Researcher: The target is an HPt domain-containing protein from Planctomycetaceae. Its site mixes greasy side chains with polar and acidic ones, so how does a minibinder cover the former while accommodating the latter?

The target sequence is: MMNTNTTSNTGQWRLIDGDRILDMAMGDTEFLAELIELFMSTVPEQMCEIGLAIERKQAETLAITAHGFKGTVANYTREEPFRLLQTLEDDGKSNQLQDASISYAALENEMQELISELNMLMAQVCR

The starting binder is: SPREAYEGWEEEFEEILRAAPKSVRDEDVSDFARSGLEAAFRRTRERAERLLERVREKLERLQ

Predicted complex (target, then binder):
């Protein structure tokens, strides 16, 4: 006999924990929307700074920028976007940038997915 | 926990306000593009200031 918990895999979220984020907002959905919009507005700048640091082989800048963006991303996900930022931070700290462009391209894709999930969450709570 | 979540957002906004704008380089952008980016940075910082105040108020209510 199967347990009922095996039929609950209907989550639409790969990256965020939407229920956790909603619970943390404590019913203040307008505030949550402002938090998410501010985060999304910073993403292009953060991605650009990381990309430039890689292109220019600025290992210390890469580590510092990836570290800060990782902390911001952690508010929403500990999945692949967070892990890629951890990898980029470590690449910068060790001055081992030979794979950083590959990690950066993966981060671009995962960040698009994170933005998509956050937009879906806002649409779910927006009325 | 709600306290931990608001502490995470507090740190995010403090970092936004602490960081100097680093994505704009004079040699890489036109005056027009730089003006637009600088305006966007200013709006982002103003939003972060307002949200930081709200986050801190919520944190005080949770103690």
């Amino acid at each position: 006999m199967m347990n009922t918990n095996t039929t609950s895999n209907t989550g639409q979220w790969r990256l965020i924990d939407g229920d956790r984020i909603l619970d943390m907002a404590m019913g203040d959905t307008e505030f949550l929307a402002e938090l998410i919009e501010l985060f999304m507005s910073t993403v292009p700048e953060q991605m650009c700074e990381i990309g430039l640091a890689i292109e220019r082989k600025q290992a210390e800048t890469l580590a510092i920028t990836a570290h800060g963006f990782k902390g911001t991303v952690a508010n929403y996900t500990r999945e692949e976007p967070f892990r890629l930022l951890q990898t980029l931070e470590d690449d910068g700290k060790s001055n081992q940038l030979q794979d950083a462009s590959i990690s950066y391209a993966a981060l671009e894709n995962e960040m698009q997915e994170l933005i998509s999930e956050l937009n879906m969450l806002m649409a779910q709570v927006c009325r | 926990s709600p306290r931990e979540a608001y502490e995470g957002w507090e740190e995010e906004f403090e970092e936004i306000l602490r960081a100097a704008p680093k994505s704009v380089r004079d040699e890489d952008v036109s005056d027009f593009a730089r003006s637009g980016l600088e305006a966007a940075f200013r709006r982002t910082r103003e939003r972060a200031e307002r949200l930081l105040e709200r986050v801190r108020e919520k944190l005080e209510r949770l103690q």

Modeller: Every structure here is predicted, and every binding outcome is computed from those structures rather than measured. The binder starts with two helices against the site. On the first, W9 and F13 meet target L35, and E12 hydrogen-bonds to target N75. On the second, L51 and V55 cover target F31, while R54 and K58 form salt bridges with target D28.

Researcher: What does I16Y do on the binder's first helix?

Modeller: It ranks lower than the start. I16 only grazes target L38 and T42, and the mutant cannot be placed reliably. The larger ring may not fit there.

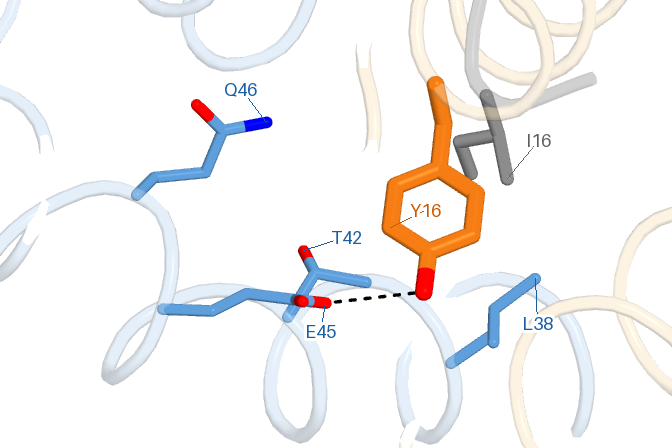
I16Y near target L38, T42, E45 and Q46, with the old side chain gray, the new one orange and target residues blue. Each close-up shows one of several predicted models, with close polar atoms joined by dashes; some don't hold up in repeat predictions, and the text doesn't count them.

Researcher: And A5M/W9T, on the same helix?

Modeller: Predicted affinity falls sharply, so the start remains the current lead. A5 rests on target M24, while W9 covers target M24, L35 and N75 and hydrogen-bonds to Y76. The mutant has no dependable placement. Threonine probably leaves that patch underfilled, though either swap could be responsible.

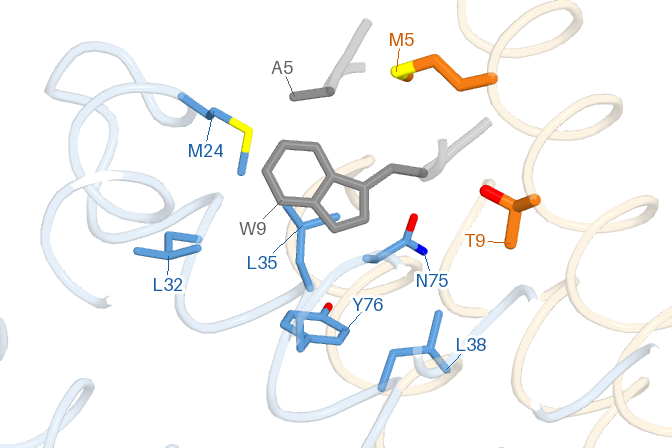
A5M/W9T laid onto the earlier pose, near target M24, L35, N75 and Y76.

Researcher: What about W9L/T44I, one swap on each helix?

Modeller: Computed binding goes up a great deal, making this the current lead. L9 gives up tryptophan's hydrogen bond but nestles against target M24, F31 and L35, a good hydrophobic match. I44 presses on target S41 and T42, which threonine only brushed. Binder E12 now hydrogen-bonds to target Y76, and binder E15 reaches target T72. Neither swap can take sole credit.

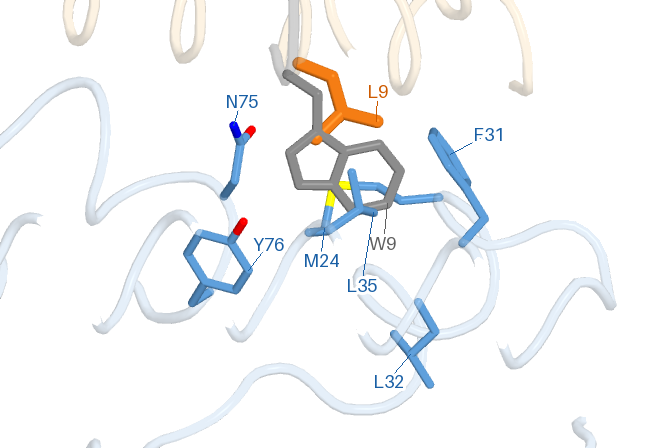
W9L among target M24, F31, L35, N75 and Y76.

Researcher: How does E15D/A19L fare, further along the first helix?

Modeller: It scores far below the current lead. E15 lies against target G68 and T72, and A19 hardly reaches target Q46 and E49. Aspartate may be too short or leucine too bulky, but the modelled complex is too uncertain to tell.

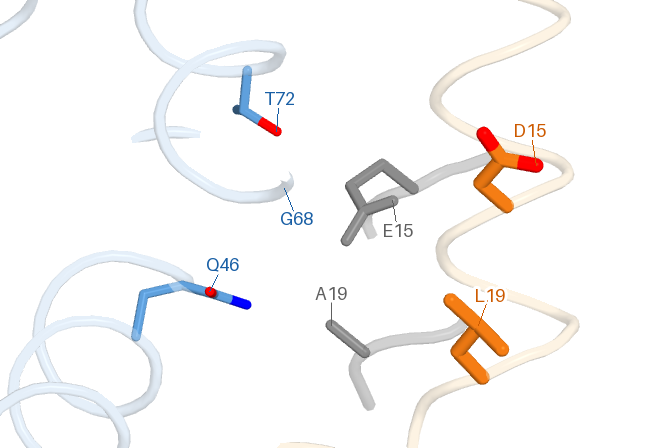
E15D/A19L beside target Q46, G68 and T72.

Researcher: What happens with L9T/I44E?

Modeller: Computed binding goes down steeply, and no convincing arrangement emerges. Threonine offers less hydrophobic surface to target M24, F31 and L35, and glutamate brings charge where isoleucine met target S41 and T42. Either could be costly.

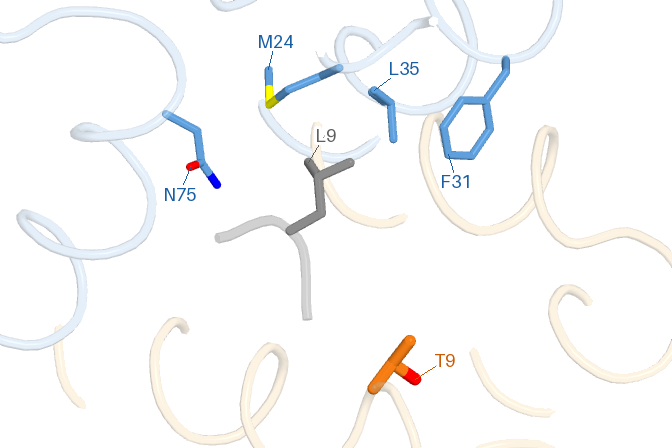
L9T superimposed on the earlier pose, with target M24, F31, L35 and N75.

Researcher: And Y6R/E15H, both on the first helix?

Modeller: That mutant underperforms badly in silico. In the current lead, Y6 leans on target M26 and E15 on target G68 and T72. Both swaps alter shape and charge, but without a trustworthy pose the cause stays open.

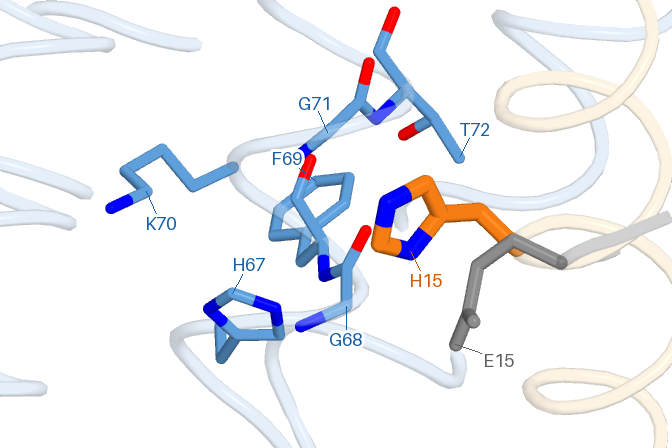
E15H laid onto the earlier pose, along target H67 through T72.

Researcher: What comes of E15G/A19S?

Modeller: It ranks far lower. Neither new residue holds a contact, so position 15 no longer covers target G68 and T72. Binder E12 and R47 also lose packing, although binder R50 gains a salt bridge to target E34. Glycine may additionally loosen the helix, but its effect isn't isolated.

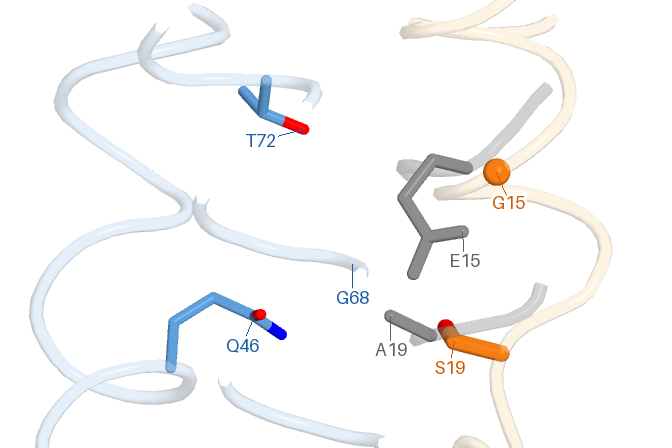
E15G/A19S with target Q46, G68 and T72.

Researcher: How about F13M, in the middle of the first helix?

Modeller: Predicted affinity rises, and the swap joins the current lead. F13 touched target L35 and L38, whereas M13 keeps only L38. Meanwhile, binder L51 regains target L35 and binder P21 meets target E45. Flexible methionine perhaps lets the helices settle better than a rigid ring does.

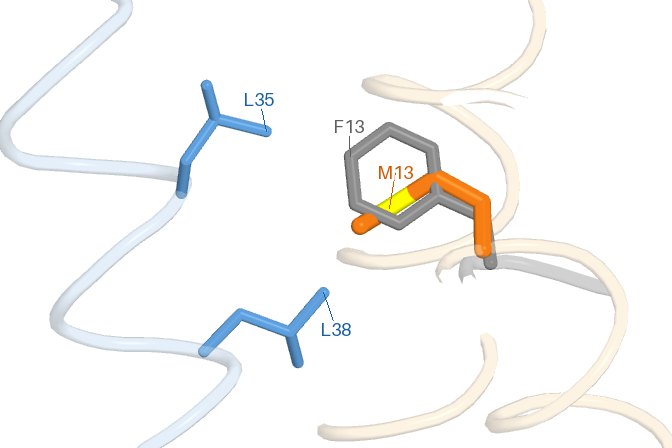
F13M next to target L35 and L38.

Researcher: What does P2R/K22V do?

Modeller: It ranks about level and isn't kept. At the start of the first helix, R2 lies against target M26, which proline only skimmed. Binder loop position 22 has no lasting contact either way, and binder P21 loses target E45.

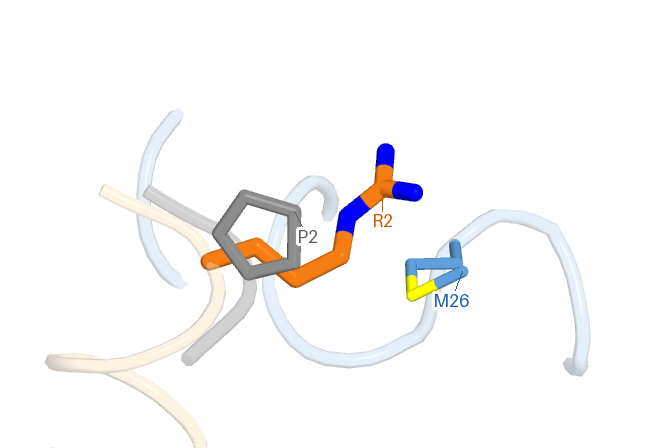
P2R beside target M26.

Researcher: And P21K/L51H, in the loop and second helix?

Modeller: Predicted affinity falls a long way. P21 touched target E45, and L51 sat among target F31, E34, L35 and L38. The mutant's placement is unreliable. Polar histidine in that largely greasy patch is a plausible cause, though losing the proline could matter too.

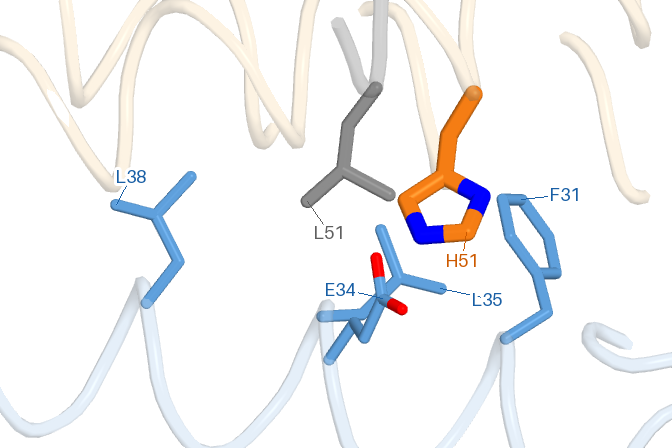
L51H overlaid on the earlier pose, among target F31, E34, L35 and L38.

Researcher: What is the result of E12G on the first helix?

Modeller: It scores far below the current lead. E12 rests on target T72 and Y76 and hydrogen-bonds to N75 and Y76, while glycine just grazes T72. New contacts from binder Y6 to target F31 and binder I16 to target T72 apparently cannot replace a carboxylate that accepts those hydrogen bonds.

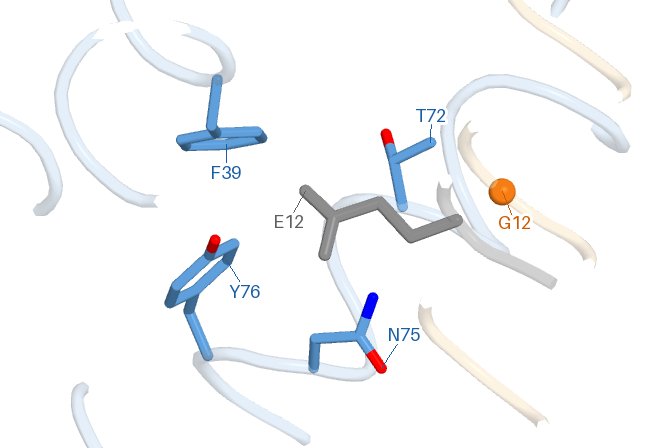
E12G facing target F39, T72, N75 and Y76.

Researcher: How does I16K compare?

Modeller: Computed binding goes down heavily. Lysine keeps isoleucine's contacts with target L38 and T42 and even adds a hydrogen bond to T42. Other packing appears, while binder P21 loses target E45. The contacts alone don't explain the drop, which may reflect the cost of partly burying a charge.

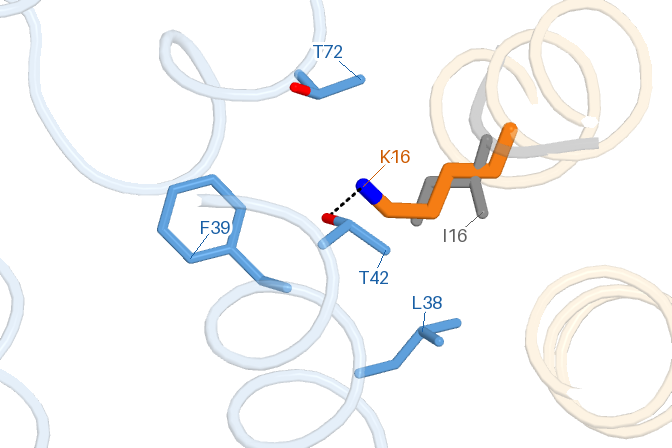
I16K near target L38, F39, T42 and T72.

Researcher: What about K22V/S23R in the binder's loop?

Modeller: Predicted affinity is essentially unchanged, so the current lead stays. Neither position engages the target steadily, before or after. Binder D26 gains a salt bridge to target R56, and binder P21 slips off target E45.

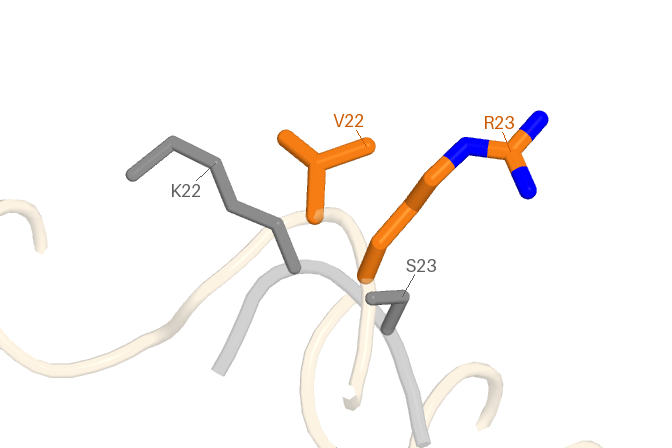
K22V/S23R, with no target residue near enough to draw.

Researcher: And L9K?

Modeller: It ranks far lower, with no credible bound arrangement. Leucine sat against target M24, F31 and L35, which offer nothing to offset a buried charge. That suggests this position needs a hydrophobic side chain, consistent with both threonine mutants.

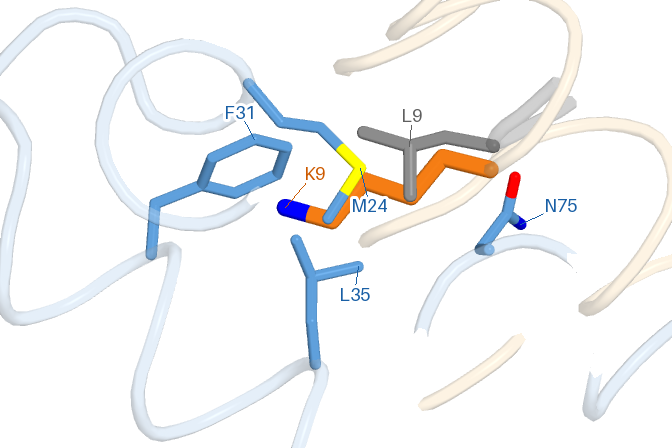
L9K laid onto the earlier pose, near target M24, F31, L35 and N75.

Researcher: What does E15S do alone?

Modeller: The mutant underperforms in silico. Serine scarcely reaches target G68 and T72, where glutamate lay snugly. Since the target's glycine has no side chain, the binder probably needs length to span the gap.

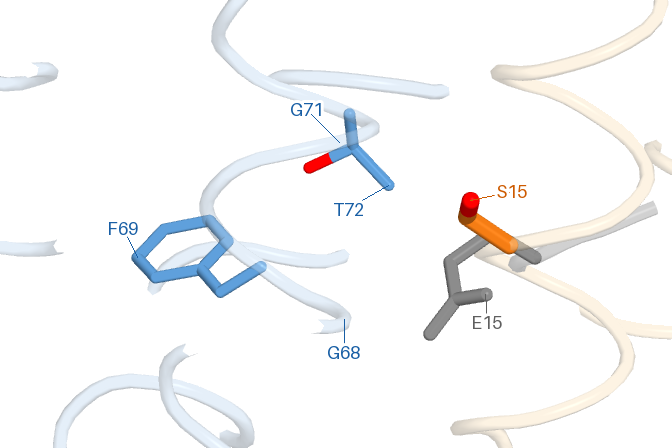
E15S opposite target G68, F69, G71 and T72.

Researcher: How does Y6L/E11R fare on the first helix?

Modeller: It outperforms the current lead in silico and replaces it. L6 touches target M26 as tyrosine did, position 11 has no steady partner either way, and binder K58 gains contact with M26. Leucine may make room, or arginine may suit the acidic target from a distance. The contacts don't settle which.

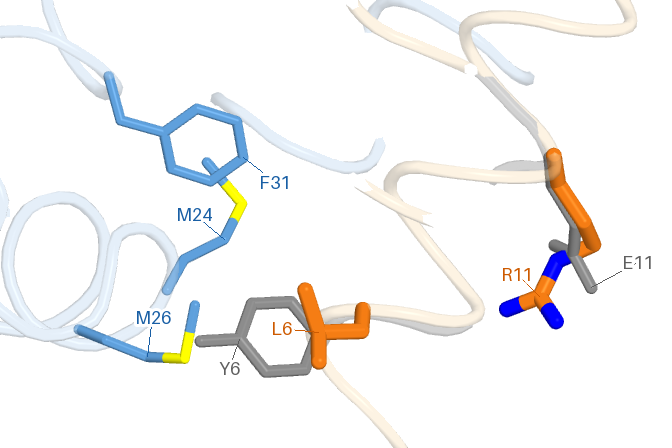
Y6L/E11R with target M24, M26 and F31.

Researcher: And F32E/R61A on the second helix?

Modeller: Computed binding holds about steady, and the swaps aren't carried forward. Neither the old nor the new residues keep contact with the target, which likely explains it.

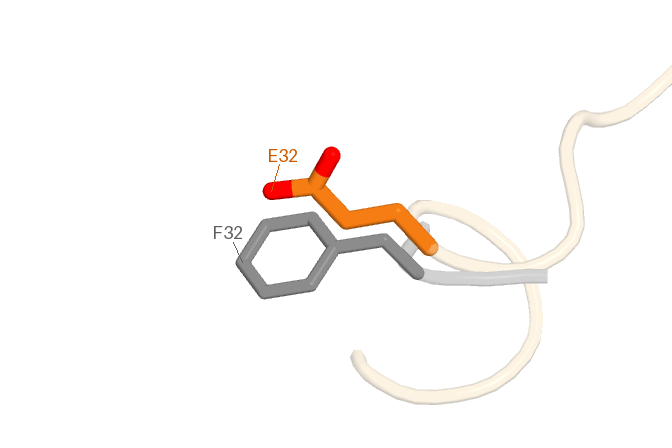
F32E, with no target residue within drawing range.

Researcher: Which design is best overall?

Modeller: The one carrying Y6L/W9L/E11R/F13M/T44I. It ranks far higher than the start, and its interface is confidently predicted.

Its sequence is: SPREALEGLEREMEEILRAAPKSVRDEDVSDFARSGLEAAFRRIRERAERLLERVREKLERLQ

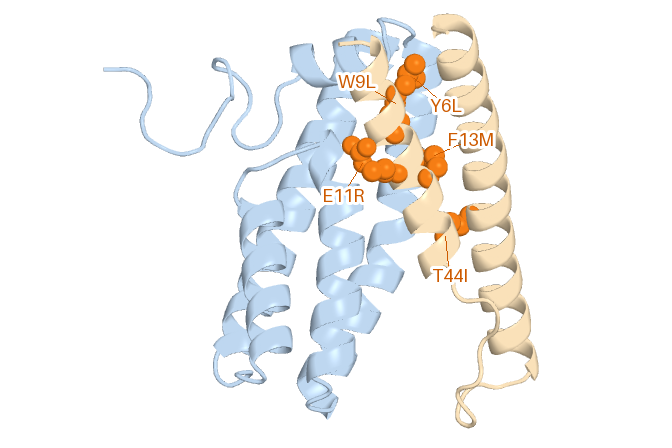
The whole final complex, with the target pale blue, the binder pale orange and side chains that differ from the start as orange spheres.

Researcher: So what does this target want from a binder?

Modeller: The predictions favor medium-sized hydrophobic side chains over target M24, F31, L35 and L38, supplied by binder L9, M13, I16 and L51. Bigger need not be better, since methionine scores above phenylalanine at 13 and isoleucine above tyrosine at 16. At the edges, binder L6 meets target M26 and binder I44 meets target S41, though neither swap appears alone.

They also favor glutamate at binder 12, hydrogen-bonding to target N75 and Y76, and at binder 15, reaching target G68 and T72. Binder R54 pairs with target D28 and E34, although no mutant tests it.

The predictions argue against lysine at binder 9 or 16, against shortening 12 or 15 and, less certainly, against threonine at 9, glutamate at 44 or histidine at 51. The swaps at binder 22, 23, 32 and 61, which make no steady contact, leave predicted affinity about where it was.